Client: The target is monomethylamine corrinoid protein 2 (mtmC2) from Methanosarcina mazei, and the site is a patch of helices and neighboring loops. The binder is an antibody Fv.

The target sequence is: MTNTEIFNKLTNAIVTQDIAGCAKLTQEALDAGISPLDIITKGLSPGMKIIGDKFEAAEIFLPQIMMSGKAMSSAMEILTPELEKTKVEGEEGTGLAITFVAEGDIHDIGHRLVTTMLGANGFDILDLGVDVLNETVIEEAAKRKGQKIILVGSALMTTSMLGQKDLMDRLREENLRDSVKCMFGGAPVSDKWIDEIGADATAENAAEAAKVALNVMK

The starting design is: VH: QVQLVESGGGVVQPGRSLRLSCAASGFTFSNYGMHWVRQAPGKGLEWVAVISFSGRFKYSVDSVKGRFTISRDNSKNTLFLQMNSLRAEDTAVYYCARYSDYSGYFDYWGQGTTVTVSS VL: QSVLTQPPSVSAAPGQKVTISCSGSSSNIGKNYVSWYQQLPGTAPKLLIYDNNKRPSGIPDRFSGSKSGTSTTLGITGLQTGDEADYYCGAWDSSLSAWVFGGGTKLTVL

Backbone model:
């Protein structure tokens, strides 16, 4: 079976909520010598994007996206230990990633994946969870002024995206903007939006988010 | 300890409404999707509805769609089921259940509240 | 009728072994992990087995689960009178877009 065939099967297992098949294919891909990062970025993440697009189009509903998330989580249970084996001891601190899902958003699946990928790429993690008020994010950043920090926020909804502007305005008002890097992702988030609110970066998926965050923190 | 305590059941006539509540404690409520599952007298379990952790997204079984609305108030750690246009076949014990994010199963259940719909 | 099929009842003497079957389809048990729930008389269901064969903390190892194809089985060894209960299998069904349960099996210990 070619790597492309394995990736297509992984994507399909996510899209069809084939939890046991997804876990099995993930292990088969590792056994075939495919890197954990390639399994995520080329097989699994494309499936989650397809599911997110179908959810936004009302082609599927809450239970299906929940079960696709379970398939992804099952694969990540296998992959996370393998990603951790590639972590380089003794590197200068990459920094602290403060991760969160905006108030009123359902982006938990993407959030957990982004948080996992950031940790696997050497970030220390402060995971604030879901339904997080901007004030909470500001408080945690203020406590740690002077540390190397990236704020990583996710939004699925346009209304959650507007809260990103409020967060950036509040960071400027509190004189914290220069103390942190800010990355925002999610379906409604664009490069134009990032430029408009004065944030540092965006990414289209969790694996890209980790690469972008590393680059921003250089 | 995780605890889920339902309330709001009672005896009502067909066509009337009830609102069920489920008080949660012992865990970070806002990090979990929540469900309602019911059990008619002498019958098995039937899944009714699910709500996302934020409360923004909801889905219910076809037999109650348009009549029942699941909701939550994360500031009060409370899950709700608004039950309108009640029918005799809605007679059941109603359980709130916590969904495990990683395994797709119901790891904690409340003790249930009884709804009886009869003339 | 229940989407998942279980025998309505099973019985065995204390100390014996019993199995409870649960049959489904490719859209539920075939694709998805299975859970089992114990419902003691007059009480709420309690999680007994998850992910086909795993036990939550506090569930003794005399309870076991297995899955083959579109079927799953709960095994109980060393039966005790306190095991008298209704037992339900449960799974997600991708065709119905619903969590589905078996009709339940009443276990009688002699």
């Amino acid at each position: 079976m070619t790597n492309t065939e394995i990736f297509n099967k992984l994507t399909n297992a996510i899209v069809t909520q084939d939890i046991a098949g997804c876990a099995k294919l993930t292990q088969e891909a590792l056994d075939a010598g495919i890197s954990p990062l390639d399994i995520i970025t080329k097989g699994l993440s494309p499936g989650m994007k397809i599911i997110g697009d179908k959810f936004e189009a009302a082609e599927i509903f809450l239970p299906q996206i929940m079960m696709s998330g379970k398939a992804m989580s099952s694969a990540m249970e296998i992959l996370t230990p393998e990603l951790e084996k590639t972590k380089v001891e003794g590197e200068e601190g990459t920094g602290l990633a403060i991760t969160f899902v905006a108030e009123g958003d359902i982006h938990d699946i993407g959030h957990r994946l982004v948080t996992t990928m950031l940790g696997a790429n050497g970030f220390d993690i402060l995971d604030l969870g879901v339904d997080v008020l901007n004030e909470t994010v500001i408080e945690e950043a203020a406590k740690r002024k002077g540390q190397k920090i990236i704020l990583v926020g996710s939004a699925l909804m346009t209304t959650s995206m507007l809260g990103q502007k409020d967060l950036m305005d509040r960071l400027r008002e509190e004189n914290l903007r220069d103390s942190v890097k800010c990355m925002f992702g999610g379906a409604p988030v664009s490069d134009k939006w990032i430029d408009e609110i004065g944030a540092d970066a965006t990414a289209e998926n969790a694996a890209e988010a980790a690469k972008v965050a590393l680059n921003v923190m250089k | 300890q995780v605890q889920l305590v339902e309330s709001g059941g009672g005896v009502v006539q067909p066509g009337r409404s009830l609102r069920l509540s489920c008080a949660a404690s012992g865990f970070t409520f806002s990090n979990y999707g929540m469900h309602w599952v019911r059990q008619a007298p002498g019958k098995g379990l039937e899944w009714v509805a699910v709500i996302s952790f934020s409360g923004r997204f909801k889905y219910s079984v076809d037999s109650v769609k348009g009549r029942f609305t699941i909701s939550r108030d994360n500031s009060k750690n409370t899950l709700f089921l608004q039950m309108n246009s009640l029918r005799a076949e809605d007679t059941a014990v109603y359980y709130c259940a916590r969904y495990s994010d990683y395994s797709g199963y119901f790891d904690y259940w409340g003790q249930g509240t009884t709804v009886t719909v009869s003339s | 009728q229940s989407v998942l099929t279980q025998p309505p009842s099973v019985s065995a003497a204390p100390g014996q072994k019993v199995t409870i079957s649960c049959s489904g389809s490719s859209s539920n048990i075939g694709k998805n992990y299975v859970s089992w729930y114990q419902q003691l008389p007059g009480t709420a269901p309690k999680l007994l087995i998850y992910d086909n064969n795993k036990r939550p903390s506090g569930i003794p190892d005399r309870f076991s689960g297995s899955k083959s194809g579109t079927s799953t089985t709960l095994g109980i060894t060393g039966l005790q009178t306190g095991d008298e209960a209704d037992y339900y299998c449960g799974a997600w069904d991708s065709s119905l877009s619903a969590w589905v349960f078996g009709g339940g099996t009443k276990l009688t210990v002699l």

Consultant: All structures and binding effects here are computed, with no experimental measurement behind them. Numbering runs sequentially along each chain, without an antibody scheme. I mark binder residues heavy or light, and call the best design so far the template.

Client: What do heavy F53R and F57G do in the first trial?

Consultant: Predicted binding is unchanged and remains poor. Two aromatic rings in CDR-H2 give way to a positive charge and a glycine, but neither design docks reliably, so there are no contacts to compare. The start remains the template.

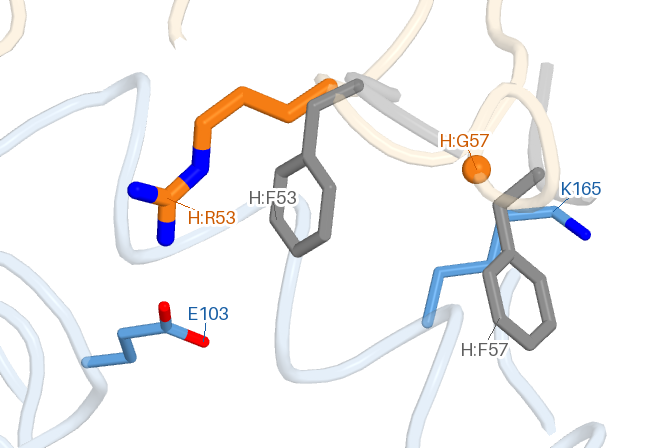
Heavy F53R and F57G near target E103 and K165, with the old binder laid onto the new pose, old side chains gray, new ones orange and target residues blue. Here and below, any dashes link polar atoms that lie close in one sampled model; the text counts only contacts that most of the models share.

Client: What about heavy F57Y with D101W?

Consultant: Predicted binding is greatly improved, and both replacements enter the template. The binder now has a defined pose, with heavy Y57 against target F55, L62, D105 and I106. A ring plausibly suits that mostly nonpolar patch. Heavy W101, in CDR-H3, makes no lasting contact, but neither replacement can be credited alone.

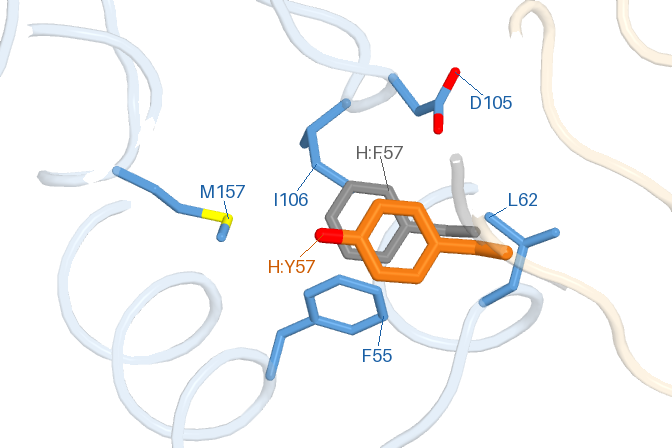
Heavy F57Y with target F55, L62, D105, I106 and M157.

Client: And heavy S54H with S100Y?

Consultant: This pair sharply reduces predicted binding. In the template, heavy S54 in CDR-H2 hydrogen-bonds to target D105, while heavy S100 in CDR-H3 has no stable partner. With both enlarged, no reliable pose remains to show why.

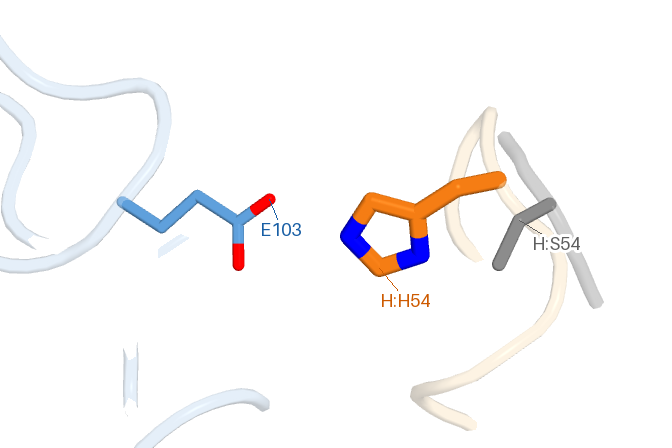
Heavy S54H near target E103, with the old binder laid onto the new pose.

Client: How does heavy R56D fare?

Consultant: Predicted binding is reduced. The CDR-H2 arginine only grazes target D105, and the aspartate grazes target G104. Heavy S52 and S54 lose hydrogen bonds to target D105, although heavy S30 and F53 gain packing. The charge reversal may act by changing how the loop sits.

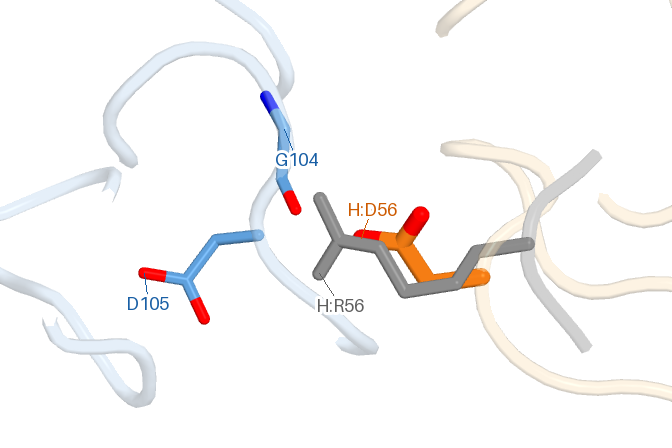
Heavy R56D beside target G104 and D105.

Client: What does heavy S54H do alone?

Consultant: It leaves predicted binding about unchanged. The histidine trades serine's hydrogen bonds to target D105 for packing against target G104 and D131. This implicates heavy S100Y in the earlier drop, at least alongside the histidine on this template.

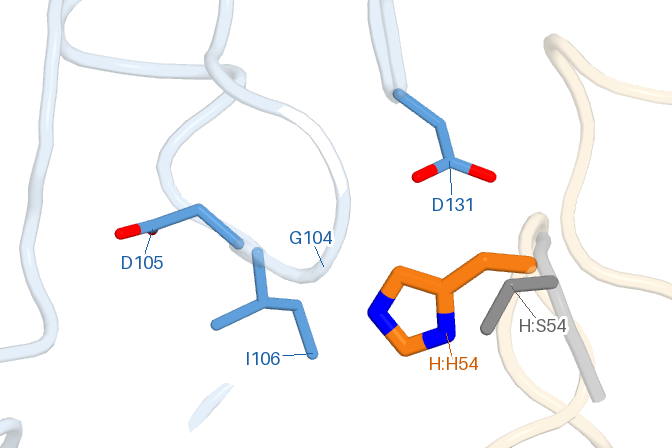
Heavy S54H with target G104, D105, I106 and D131.

Client: Suppose heavy S30R, S54H and Y108V come together?

Consultant: Again, predicted binding is essentially unchanged. Heavy R30 in CDR-H1 just reaches target V130 and D131, where serine had no steady contact. Heavy H54 rests against target G104 in place of the bonds to D105, and heavy position 108 in CDR-H3 has no partner with either side chain.

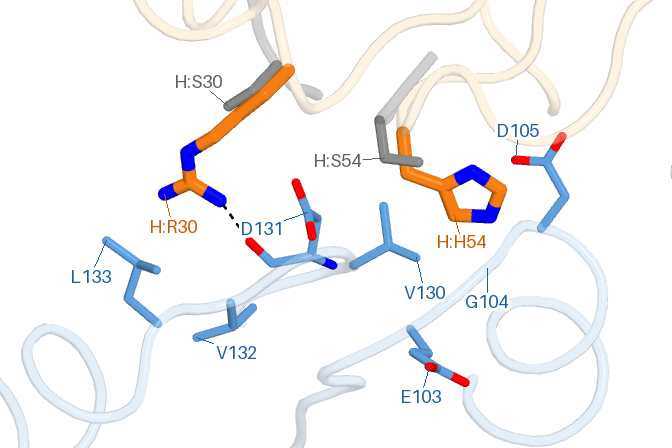
Heavy S54H and S30R near target G104, D105, V130 and D131.

Client: What about heavy S54H, R56D and W101D, plus light S35Y?

Consultant: Predicted binding is reduced, and the pose shifts. Heavy H54 leaves target D105 and hydrogen-bonds to the backbone of target I106, H107 and D108. Heavy D101 gains a salt bridge to target R112, while light Y35 in CDR-L1, like the serine, has no steady contact. Heavy D56 lies near the like-charged target D108, and heavy V50 and S52 lose packing on target M66 and L62. Those costs may outweigh the new bonds.

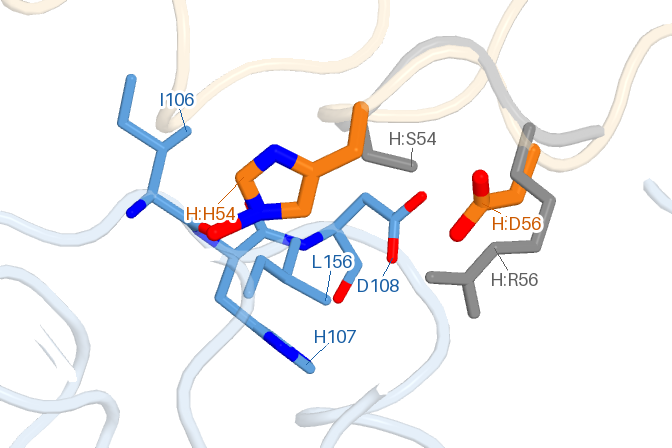
Heavy S54H and R56D near target I106, H107, D108 and L156, with the old binder laid onto the new pose.

Client: How about heavy G33V, G104A and Y108V with light G90Q?

Consultant: Predicted binding is improved, so all four join the template. None of the old residues had a steady contact. Now heavy V33 in CDR-H1 meets target M66, and heavy A104 in CDR-H3 brushes target K70. Heavy V108 and light Q90, in CDR-L3, still have no partner. Light W92 gains contact with target Q17, while heavy S52 and S54 give up their bonds to target D105. Added nonpolar surface against the helix may help, but no replacement is isolated.

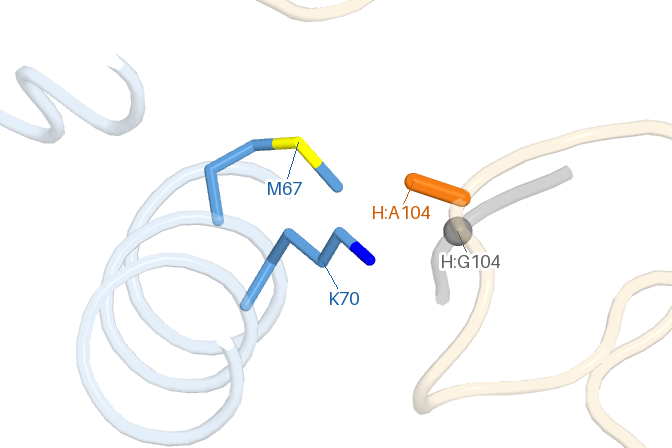
Heavy G104A beside target M67 and K70.

Client: On that template, what do heavy S54H and R56D with light S35Y give?

Consultant: They reduce predicted binding. Heavy H54 bonds to the backbone of target I106 and H107, where serine had no partner, and light Y35 just reaches target K70. Heavy D56 loses arginine's faint contacts with target G104 and T159. Light K31 also loses a backbone bond to target I19, and light W92 leaves target Q17, so gains on one chain may come at the other's expense.

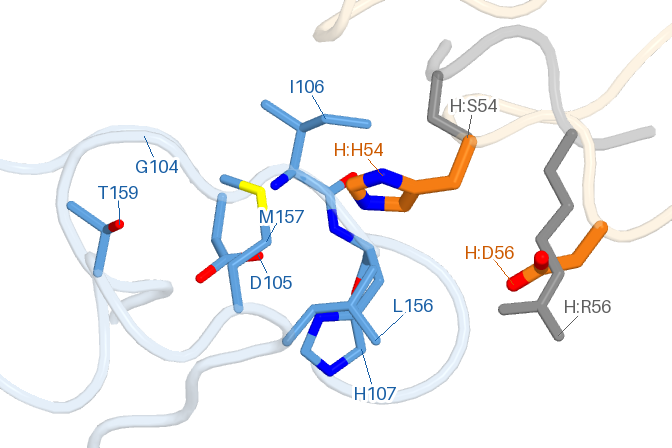
Heavy S54H and R56D near target G104, I106, H107, L156 and T159.

Client: And heavy N31S with R56D?

Consultant: Predicted binding is about unchanged. Heavy position 31 in CDR-H1 has no steady contact either way. Heavy D56 sits near the acidic target E103 and D131, while heavy S52 gains a hydrogen bond to that D131, perhaps compensating. Nearby like charges therefore do not decide the outcome alone.

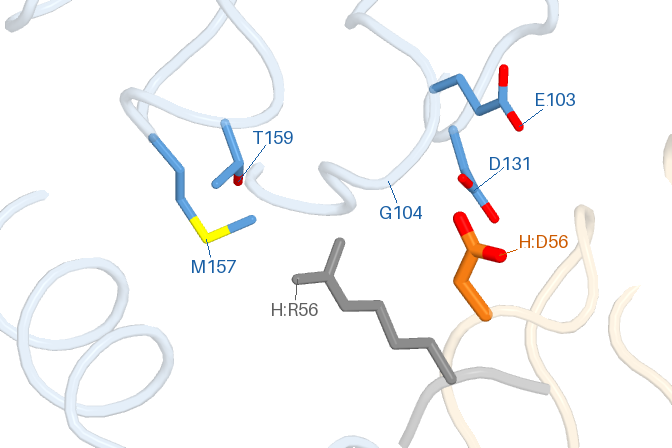
Heavy R56D with target E103, G104, D131 and T159.

Client: What happens with heavy S54H and light W92Y?

Consultant: The trial leaves predicted binding roughly unchanged. Light Y92 in CDR-L3 keeps tryptophan's packing against target P63 and M67 but loses Q17, so a smaller ring seems sufficient. Heavy H54 bonds to the backbone of target D131, and heavy R56 gains salt bridges to target E103 and D131, while heavy W101 loses contact with target M66.

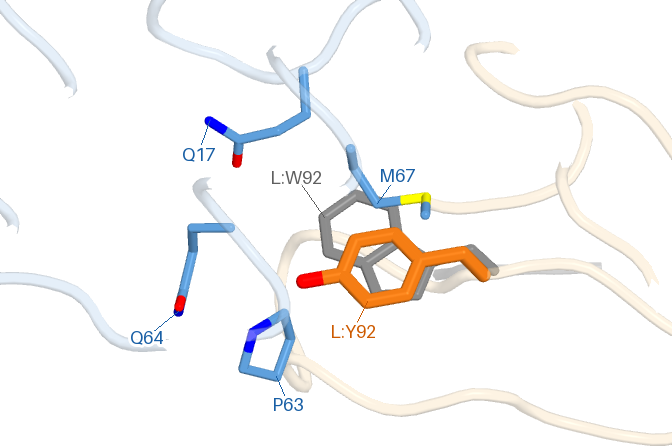
Light W92Y with target Q17, P63, Q64 and M67.

Client: And heavy S54H and S100Y with light W92Y?

Consultant: Predicted binding is again about unchanged. Light Y92 behaves as before, heavy H54 hydrogen-bonds to target G104 and D131, and heavy Y100 skims target R112. Heavy Y102 adds bonds to the backbone of target D108 and I109, without a net benefit. The heavy pair that undid the earlier pose is tolerated here, so its effect appears to depend on the surrounding sequence.

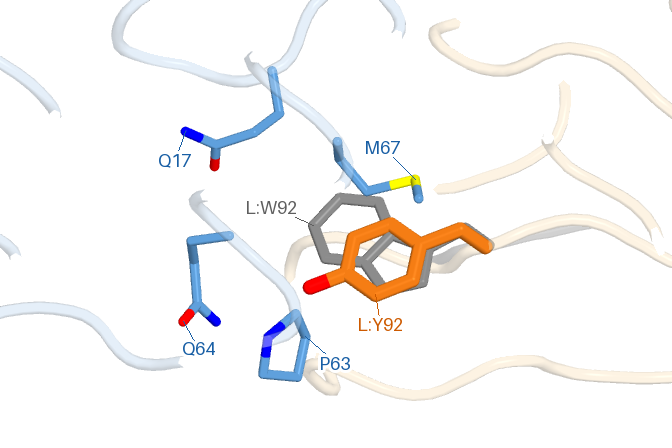
Light W92Y beside target Q17, P63, Q64 and M67.

Client: What about heavy S54H with light A91S and W92Y?

Consultant: Predicted binding is slightly improved, and all three pass into the template. Heavy H54 now lies against target L133, light Y92 retains target P63 and M67, and heavy W101 gains target L62. Only light A91S separates this from the trial of the other two. Neither alanine nor serine there holds a target contact, so its small effect is presumably indirect.

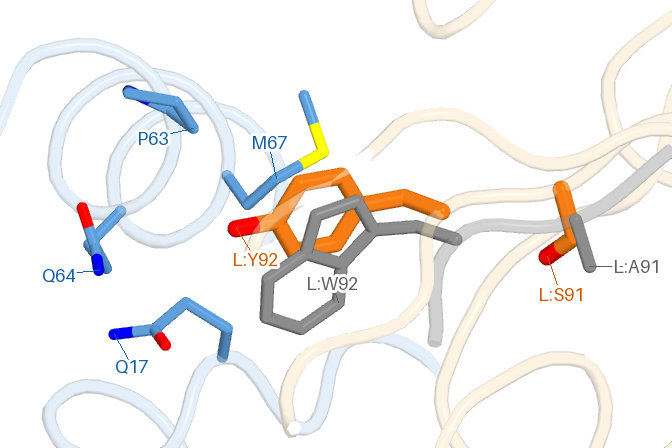
Light W92Y and A91S near target Q17, P63, Q64 and M67.

Client: What does heavy Y57Q do?

Consultant: Predicted binding is about unchanged, and the template keeps tyrosine. Glutamine still meets target F55 and L62, but loses target I106 and the hydrogen bond to the backbone of target G104. Elsewhere, heavy R56 gains a salt bridge to target E103 as light D51 loses one to target K70. The ring appears dispensable in this setting.

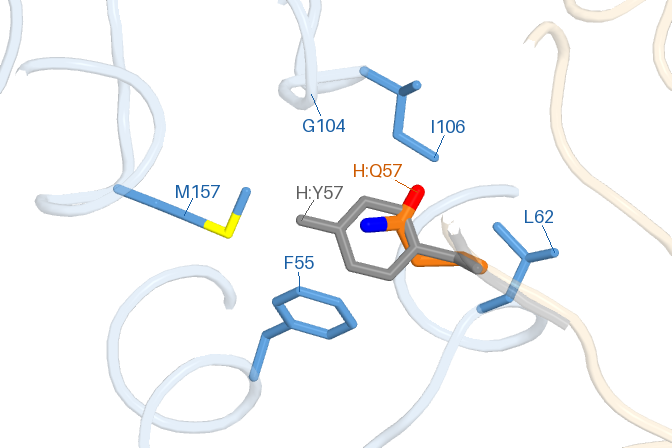
Heavy Y57Q with target F55, L62, G104, I106 and M157.

Client: Which design is best overall?

Consultant: The one carrying heavy G33V, S54H, F57Y, D101W, G104A and Y108V, with light G90Q, A91S and W92Y. Its predicted binding is greatly improved over the start, though the interface is modelled with only moderate confidence.

Its sequence is: VH: QVQLVESGGGVVQPGRSLRLSCAASGFTFSNYVMHWVRQAPGKGLEWVAVISFHGRYKYSVDSVKGRFTISRDNSKNTLFLQMNSLRAEDTAVYYCARYSWYSAYFDVWGQGTTVTVSS VL: QSVLTQPPSVSAAPGQKVTISCSGSSSNIGKNYVSWYQQLPGTAPKLLIYDNNKRPSGIPDRFSGSKSGTSTTLGITGLQTGDEADYYCQSYDSSLSAWVFGGGTKLTVL

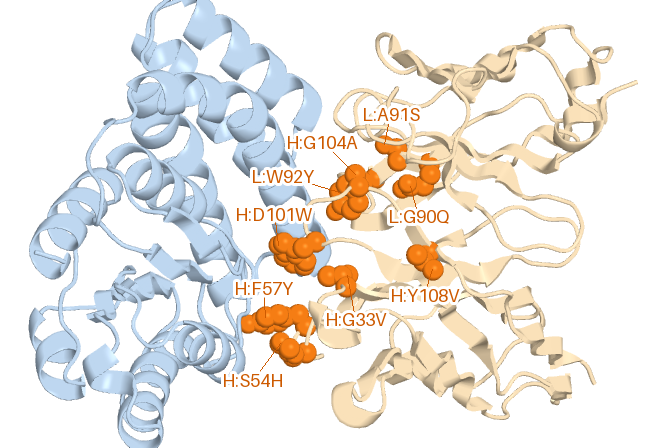
The whole final complex, with the target pale blue, the binder pale orange and side chains that differ from the start as orange spheres.

Client: So what does this target want from a binder?

Consultant: The predictions favor aromatic and nonpolar cover over target L62, P63, M66 and M67, supplied by heavy V50, Y59, Y99 and W101 and light Y92 and W99. Heavy position 57 meets target F55 and L62 with either tyrosine or glutamine, and light position 92 accepts tyrosine or tryptophan. Around that core, heavy Y102 lies against target G69, S73 and R112. Polar groups line the rim: light D51 pairs with target K70, light S97 bonds to target Q64, and light K31 bonds to the backbone of target T16, I19 and A20.

The predictions argue against aspartate at heavy position 56, which reduces modelled binding alone and appears in no improved design. They also counsel caution with tyrosine at heavy position 100. Extra hydrogen bonds to the target's loops are no dependable gain, especially when contacts with the helices are lost in exchange.